Client: The target is a polymerase beta nucleotidyltransferase domain-containing protein: MTDKEMKKRIKQIIFRHLPPKEYQVFLYGSRVTGKAWQWSDYDVGIMGKKPVPTMTLVEIEDDLENSDLPVMVEVVDFYKVGESFKQLALQKVESWN

The starting nanobody, numbered sequentially, is: QVQLVESGGGLVQAGDSLRLACAASGITSLIRKYGWFRQAPGKEREYIARISRRGRKTYYADSVKGRYTISRDNAKNTAYLQMNSLKPEDTANYYCAARDYLSSPRSGDLFDYWGQGTQVTVSS

This is the structural model for those sequences.
């Protein structure tokens, strides 16, 4: 499974649970900074005007875990992250909506 | 809001097996992943294993791959590390770590909660 195919599958799973007009979804971390290798995790950020409900995050990650993806995907709601983490992570992102 | 206590460490001989346990307490229904780290004297902490919420995805460092197995029992709120074919270089303090859905990540941290550690000593 290629990087492009992984991204497509991850997007499909996430957007089954999140309205794209209410939440920005983006890739960050090693996959966008150029430090990733073939089996590196995917770090996916979500940002909206209000936090993602906790059970929605659980359902998204359960669907990702039960999928055929060969890698781990970590989904983070940026609504509540610490400011230093946010500033560093948002320096380089790949927008998905 | 989660406390982790490791157990199962001890003194063993090279070639032996040992099983570590990490008992979680507090708000455990929202734990998303567990990890294991180790630190030998004078060395940096090494990230050695991780397991996803349902146990379907795992990670192992090359130094332990094929010899160690991480598992979890969600009914008991416990993670395990089965260590086989132990070598003297596996001697270290072993730490359990966990992340839940309630904590905010700080500086790209992989884990939010840490145990106190359990010592494993492998004699030749």
């Amino acid at each position: 499974m290629t990087d492009k195919e992984m991204k497509k599958r991850i997007k499909q799973i996430i957007f089954r649970h999140l309205p794209p007009k209410e939440y920005q979804v983006f890739l960050y971390g090693s996959r966008v900074t150029g430090k990733a290798w073939q089996w590196s995790d995917y770090d996916v950020g979500i940002m909206g005007k209000k936090p993602v409900p906790t059970m929605t995050l659980v359902e998204i990650e359960d669907d990702l875990e039960n999928s055929d993806l060969p890698v781990m995907v970590e989904v983070v709601d940026f609504y509540k992250v610490g400011e230093s983490f946010k500033q560093l992570a948002l320096q380089k992102v790949e927008s998905w909506n | 809001q989660v406390q982790l206590v490791e157990s199962g460490g001890g003194l063993v001989q090279a070639g032996d097996s040992l099983r570590l346990a990490c008992a979680a307490s507090g708000i455990t229904s929202l734990i998303r992943k567990y990890g294991w780290f180790r630190q030998a004297p004078g060395k940096e902490r090494e990230y050695i294993a991780r397991i996803s919420r349902r146990g379907r995805k795992t990670y192992y460092a090359d130094s332990v791959k094929g010899r160690y197995t991480i598992s979890r029992d969600n009914a008991k709120n416990t993670a395990y590390l089965q260590m086989n074919s132990l070598k003297p270089e596996d001697t270290a303090n072993y730490y359990c770590a966990a992340r839940d859905y309630l904590s905010s990540p700080r500086s790209g941290d992989l884990f939010d909660y840490w145990g106190q550690g359990t010592q494993v000593t492998v004699s030749s």

Consultant: All structures here are modelled, so every effect on binding is a prediction, not a measurement.

Client: What happens if the nanobody changes R to K at position 56 and Y to F at position 101?

Consultant: The mutant ranks higher and becomes the parent sequence. In CDR2, K56 keeps the arginine's contacts with target E65 and N66. In CDR3, F101 gives up a hydrogen bond to target E61 but still lies against L57, V58 and E61, so this partly hydrophobic helical surface may need only the ring. Binder K33 and S52 also gain contact with target M72. Neither substitution can be credited alone.

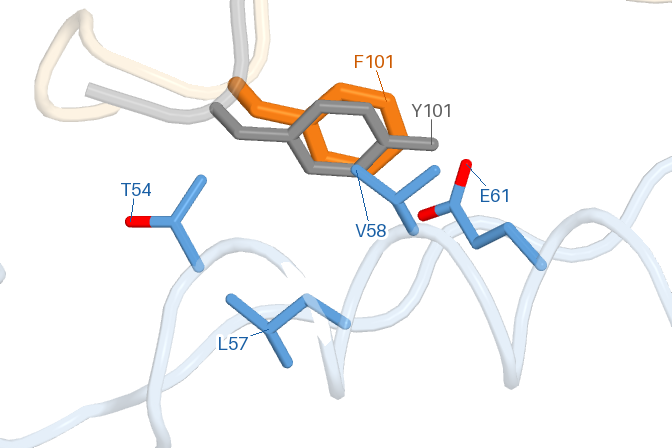
Y to F at position 101 is shown near target T54, L57, V58 and E61, with the old side chain gray, the new one orange and target residues blue. These views use one predicted model apiece and draw its polar contacts as dashes; the text goes by what most predictions agree on, which may be fewer bonds.

Client: What about R to K at positions 32 and 53, with K to R at position 57?

Consultant: Predicted binding is much weaker. K53 keeps the salt bridge to target D62 but loses V58 and a hydrogen bond to E65, while binder K33 and S52 let go of target M72. Yet K32 adds a salt bridge to target E74, and R57 bonds to more of the target backbone, so the contacts explain the drop only partly.

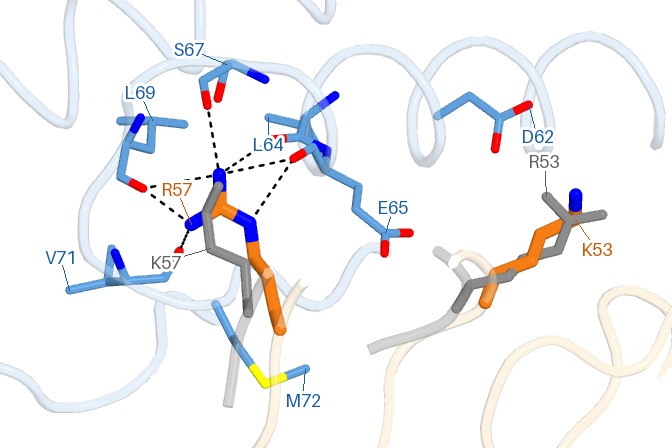
K to R at position 57 and R to K at position 53 appear with target D62, E65 and M72.

Client: And K to R at position 33, with F to W at position 101?

Consultant: This mutant ranks far lower. R33, in CDR1, retains the salt bridge to target E74 but loses M72. W101 extends to target T54, which binder L30 no longer touches, so the larger ring may crowd its neighbor.

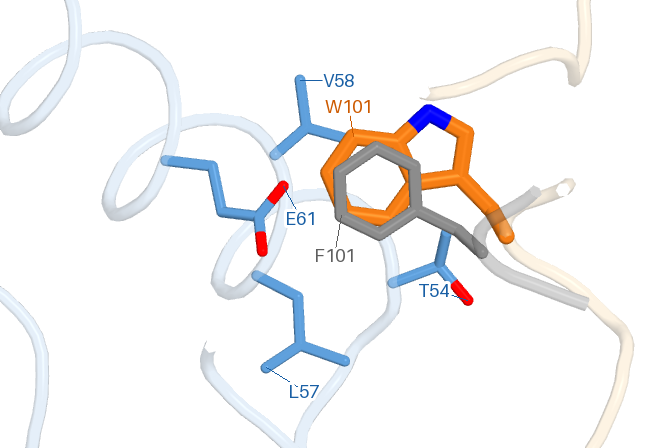
F to W at position 101 is shown beside target T54, L57, V58 and E61.

Client: Suppose we change K to N at position 57, F to I at position 101 and P to M at position 105.

Consultant: The modelled interaction gets much weaker. N57 lacks the lysine's hydrogen bonds to the backbone of target E65, S67 and L69, probably for want of reach. I101 loses target L57, and M105 gives up the proline's close fit against target V76, V81 and F85. Any of these losses could contribute.

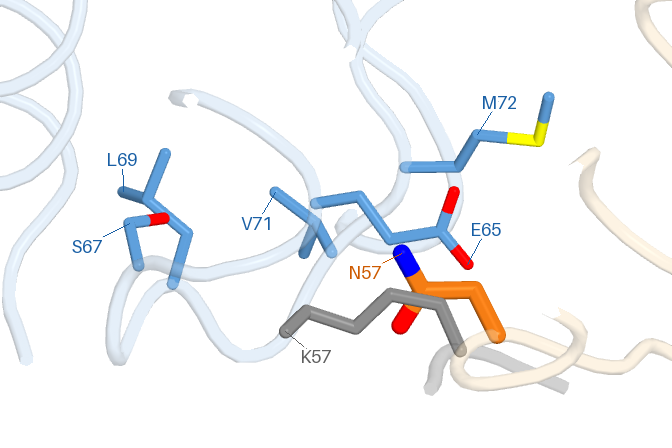
K to N at position 57 appears with target E65, S67, L69, V71 and M72.

Client: How does R to A at position 54 fare with K to L at position 56 and Y to H at position 59?

Consultant: It is predicted to bind worse. A54 loses both the salt bridge and the surface contact with target D62, and L56 has no polar tip to bond with target N66. H59 touches target W37, as the tyrosine does. The thinner CDR2 contact with the target helix is a plausible cause.

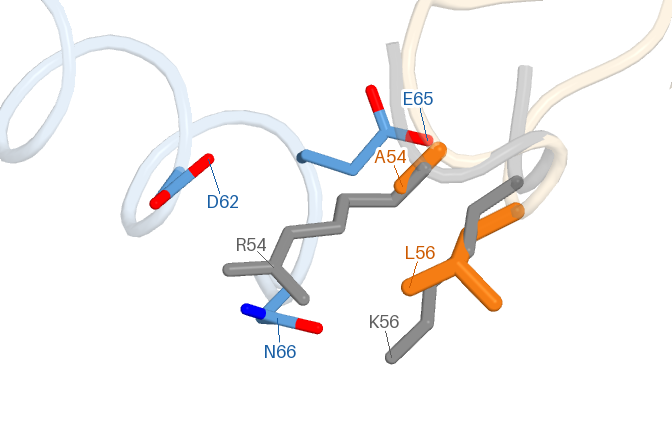
K to L at position 56 and R to A at position 54 are drawn with target D62, E65 and N66.

Client: What of G to D at position 55 and S to W at position 104?

Consultant: The mutant ranks much lower. D55 keeps its backbone hydrogen bond to target E65 but brings a negative charge beside that acid, and binder S52 and R53 lose contacts with it. W104 trades a hydrogen bond to the backbone of target K80 for contact with V76, K80 and V81. Either charge or bulk could be responsible.

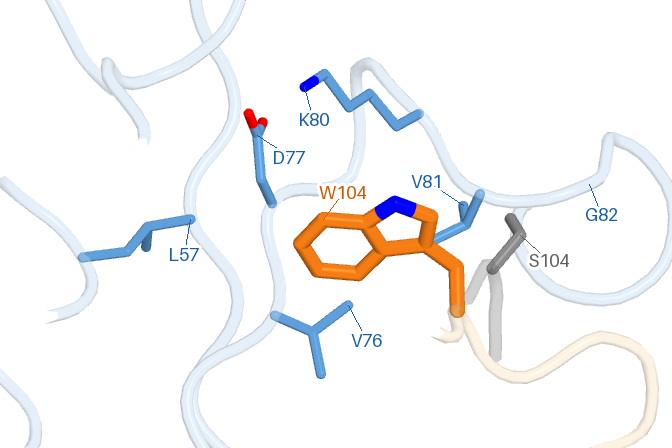
S to W at position 104 is shown near target V76, K80 and V81.

Client: What do R to L at position 54 and K to F at position 57 do?

Consultant: Predicted binding is stronger, and both substitutions enter the parent sequence. L54 loses the salt bridge but still rests against target D62 and E65. F57 exchanges the lysine's hydrogen bonds for a broader contact with target E65, P70, V71 and M72, a largely nonpolar patch suited to a ring. Binder K56 takes over the bonds to the backbone of target E65, S67 and L69, which probably makes the exchange affordable.

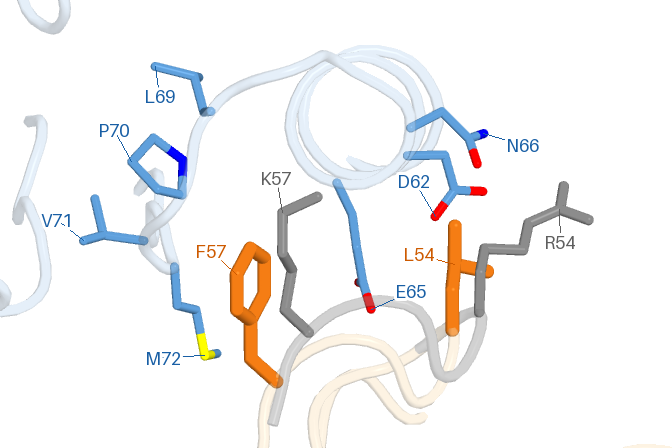
K to F at position 57 and R to L at position 54 appear with target D62, E65, P70, V71 and M72.

Client: And L to S at position 30, with R to Y at position 32?

Consultant: The modelled interaction gets weaker. S30 loses the leucine's contact with target T54. Y32 forms hydrogen bonds to target E61 and the V73 backbone, but being neutral, it cannot replace the arginine's salt bridges to E61 and E74. That acidic pair seems to favor a positive charge.

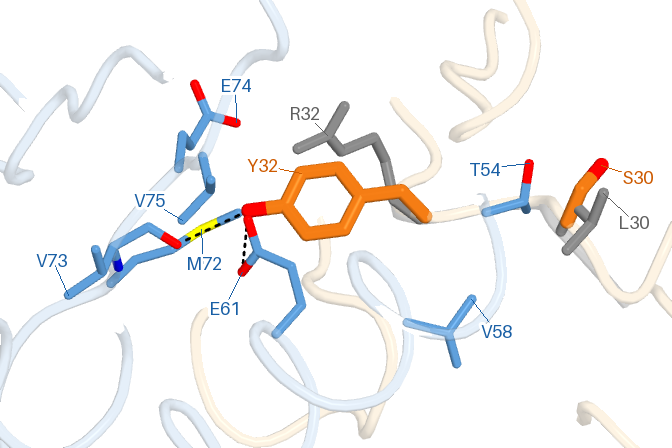
R to Y at position 32 and L to S at position 30 are drawn with target T54, E61, V73 and E74.

Client: How about K to F at position 56, F to L at position 101 and S to H at position 107?

Consultant: That mutant is predicted to bind far worse. The F56 ring cannot supply the lysine's hydrogen bonds to the backbone of target E65, S67 and L69. L101 holds only target V58, losing L57 and E61. Position 107 just grazes target F85 either way, so the other two substitutions are likelier causes.

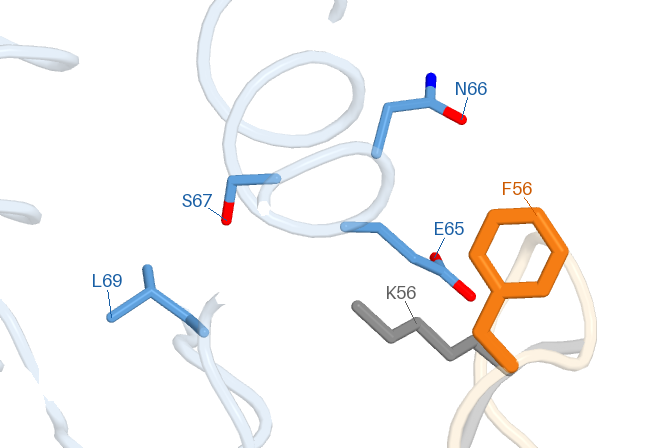
K to F at position 56 is shown beside target E65, N66, S67 and L69.

Client: What follows from R to K at position 32, S to G at position 104 and R to Q at position 106?

Consultant: The mutant ranks higher, so all three join the parent sequence. K32 preserves the salt bridges to target E61 and E74 and the bond to the V75 backbone, and lies more closely against E74. G104 loses its hydrogen bond to the backbone of target K80, but Q106 supplies one, where the arginine only brushes F85. The credit cannot be divided, though K32 is evidently compatible with a good rank.

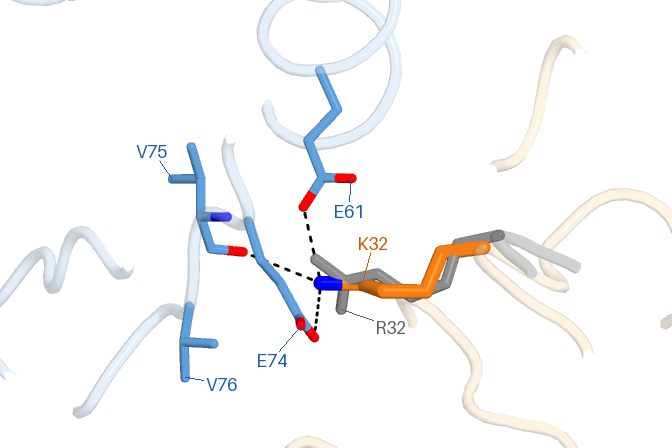
R to K at position 32 appears with target E61, E74, V75 and V76.

Client: And R to L at position 53, with Q to N at position 106?

Consultant: Predicted binding is far weaker. L53 touches target E61 and bonds to E65 through its backbone, but the salt bridge to D62 is gone. N106, one carbon shorter than glutamine, loses the bond to target K80. The nanobody also shifts on the target, suggesting that one or both lost contacts help position it.

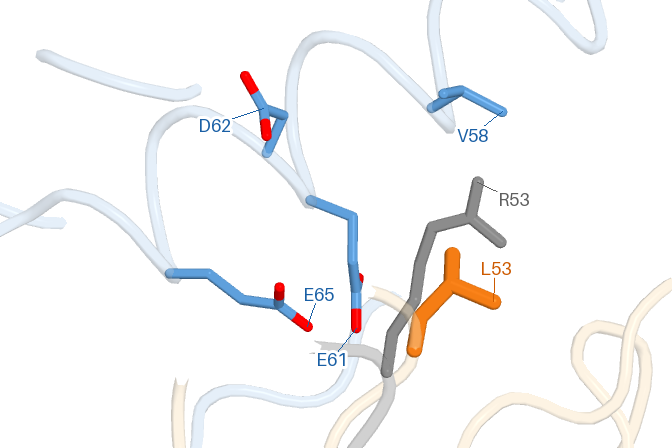
R to L at position 53 is drawn with target V58, E61, D62 and E65.

Client: What about L to M at position 54 and S to D at position 107?

Consultant: The rank is essentially unchanged, and the parent sequence stays. M54 keeps the leucine's contacts with target D62 and E65 and adds N66. Position 107 remains at the fringe, near target S84 and F85. Both positions appear fairly tolerant.

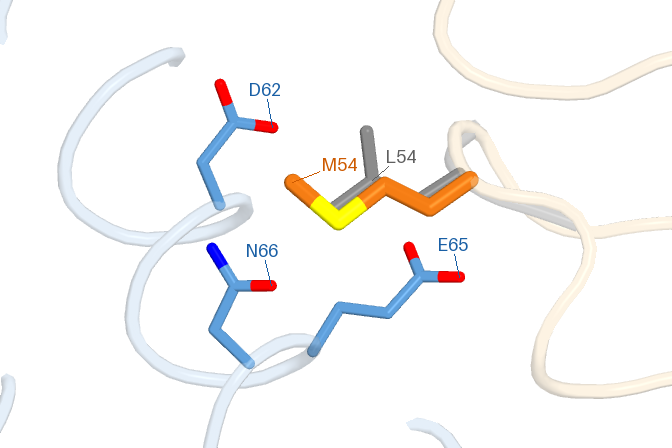
L to M at position 54 is shown near target D62, E65 and N66.

Client: Take L to Q at position 30, G to D at position 55 and F to H at position 101.

Consultant: The modelled interaction becomes much weaker. Q30 leaves target T54, and D55 loses the backbone bond to target E65, perhaps through charge repulsion. H101 hydrogen bonds to target E61 but no longer covers L57 and V58, which probably suit a less polar ring.

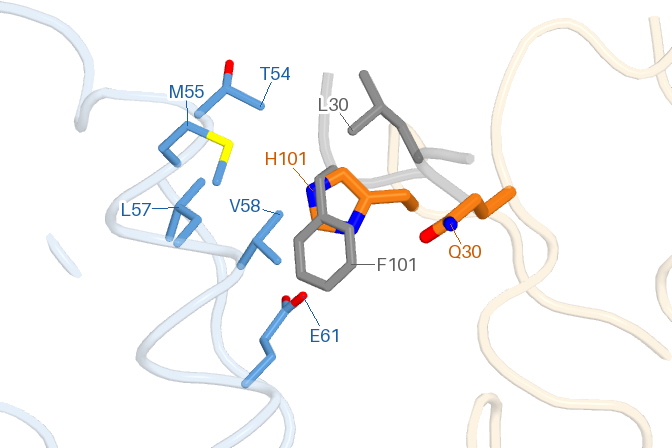
F to H at position 101 and L to Q at position 30 appear with target T54, L57, V58 and E61.

Client: How do K to R at position 32, L to K at position 54 and F to K at position 57 compare?

Consultant: They rank far lower together. K54 gains a salt bridge to target D62, but R32 loses the one to E74. K57 gives up target P70 and V71 and bonds to the S67 and L69 backbone, while binder K56 loses bonds to the E65 and S67 backbone. The neighboring lysines may be competing for one target loop.

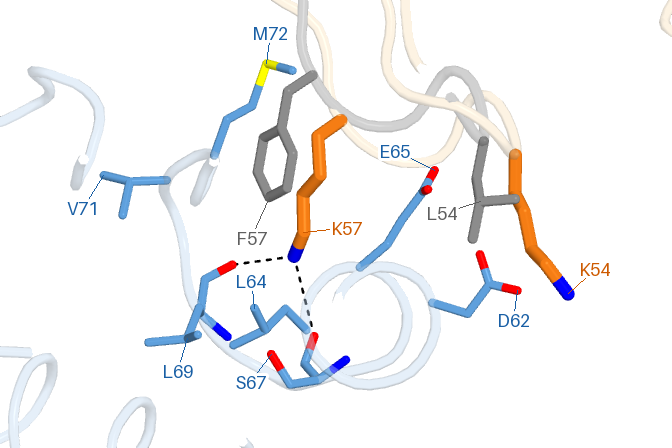
F to K at position 57 and L to K at position 54 are drawn with target D62, E65, S67, L69 and V71.

Client: And L to R at position 54, with S to D at position 103?

Consultant: Predicted binding is about the same, so neither is kept. R54 retains contact with target D62 and E65 and adds a hydrogen bond to N66, while D103 loses only a faint contact with target K80. Since arginine does about as well as leucine here, the earlier gain from L54 and F57 probably owes more to F57.

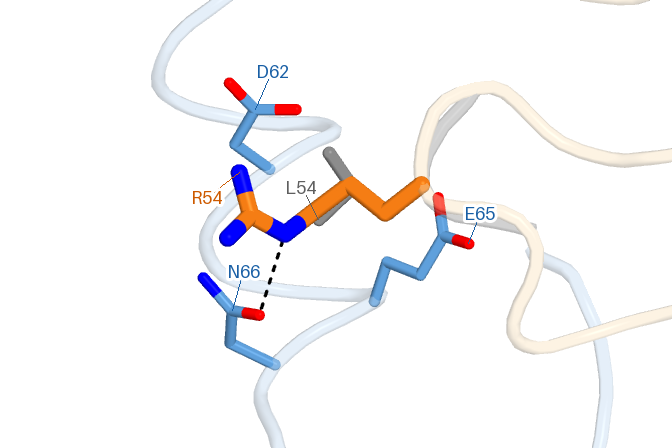
L to R at position 54 is shown beside target D62, E65 and N66.

Client: What happens with F to H at position 57 and F to P at position 101?

Consultant: This mutant is predicted to bind much worse. H57 still meets target P70, V71 and M72 but loses E65. P101 has no stable target contact, abandoning L57, V58 and E61. Binder L30 and K32 also lose target T54 and E74, respectively, so the ring at 101 may help support CDR1.

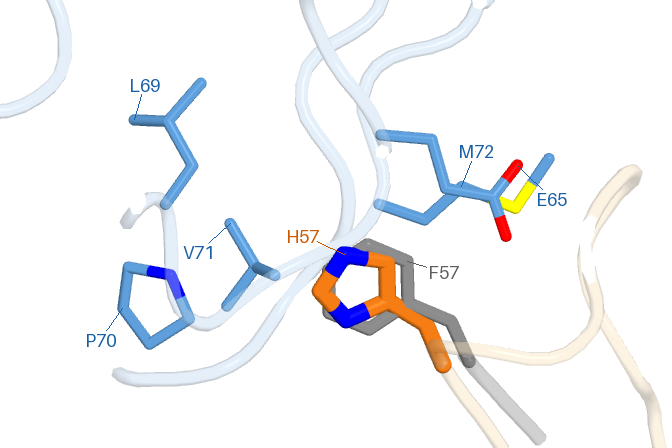
F to H at position 57 appears with target E65, P70, V71 and M72.

Client: What about R to D at position 50, S to Y at position 103 and S to G at position 107?

Consultant: It ranks lower. D50, in CDR2, loses the arginine's salt bridge to target D41 and its contact with M72, and binder K33 loses its bridge to target E74. Positions 103 and 107 contribute little contact before or after, so the charge reversal is the likeliest cause.

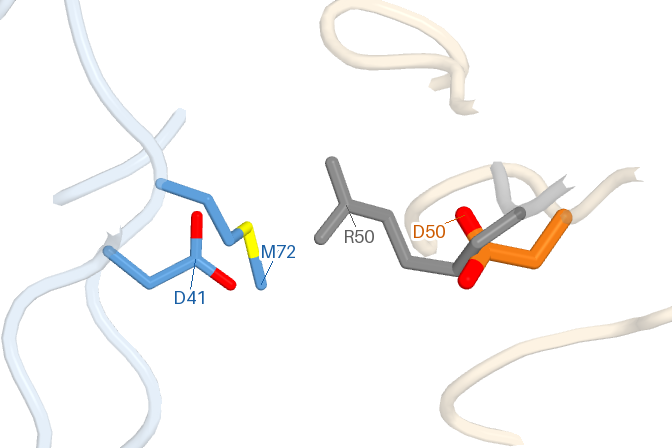
R to D at position 50 is drawn with target D41 and M72.

Client: Which design is best overall?

Consultant: The parent sequence carrying K32, L54, K56, F57, F101, G104 and Q106 ranks far higher than the start, with a confidently predicted interface: QVQLVESGGGLVQAGDSLRLACAASGITSLIKKYGWFRQAPGKEREYIARISRLGKFTYYADSVKGRYTISRDNAKNTAYLQMNSLKPEDTANYYCAARDFLSGPQSGDLFDYWGQGTQVTVSS

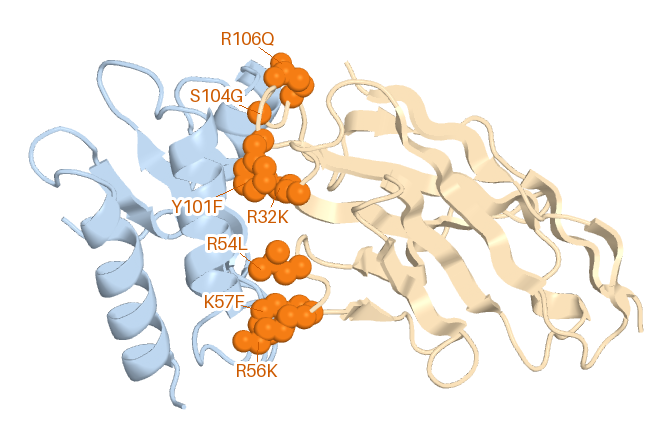
The final complex shows the target in pale blue and the binder in pale orange, with side chains that differ from the start as orange spheres.

Client: What does this target want from a binder?

Consultant: The predictions favor positive side chains facing its acids: binder K32 at target E61 and E74, K33 and R99 at E74, R50 at D41, and R53 at D62. They favor phenylalanine at 101 against target L57 and V58, and at 57 against P70, V71 and M72. Binder S52 and the backbone of 54 to 56 hold target E65, while K56 bonds to the nearby target backbone. At the edges, binder L30 meets target T54, P105 meets V76 and F85, and Q106 reaches K80.

Positions 103 and 107 look permissive, and 54 accepts leucine, methionine or arginine. The predictions argue against acids at 50 or 55, neutral residues at 32, 53 or 56, and replacing either phenylalanine, although each of those inferences comes from substitutions made in combination.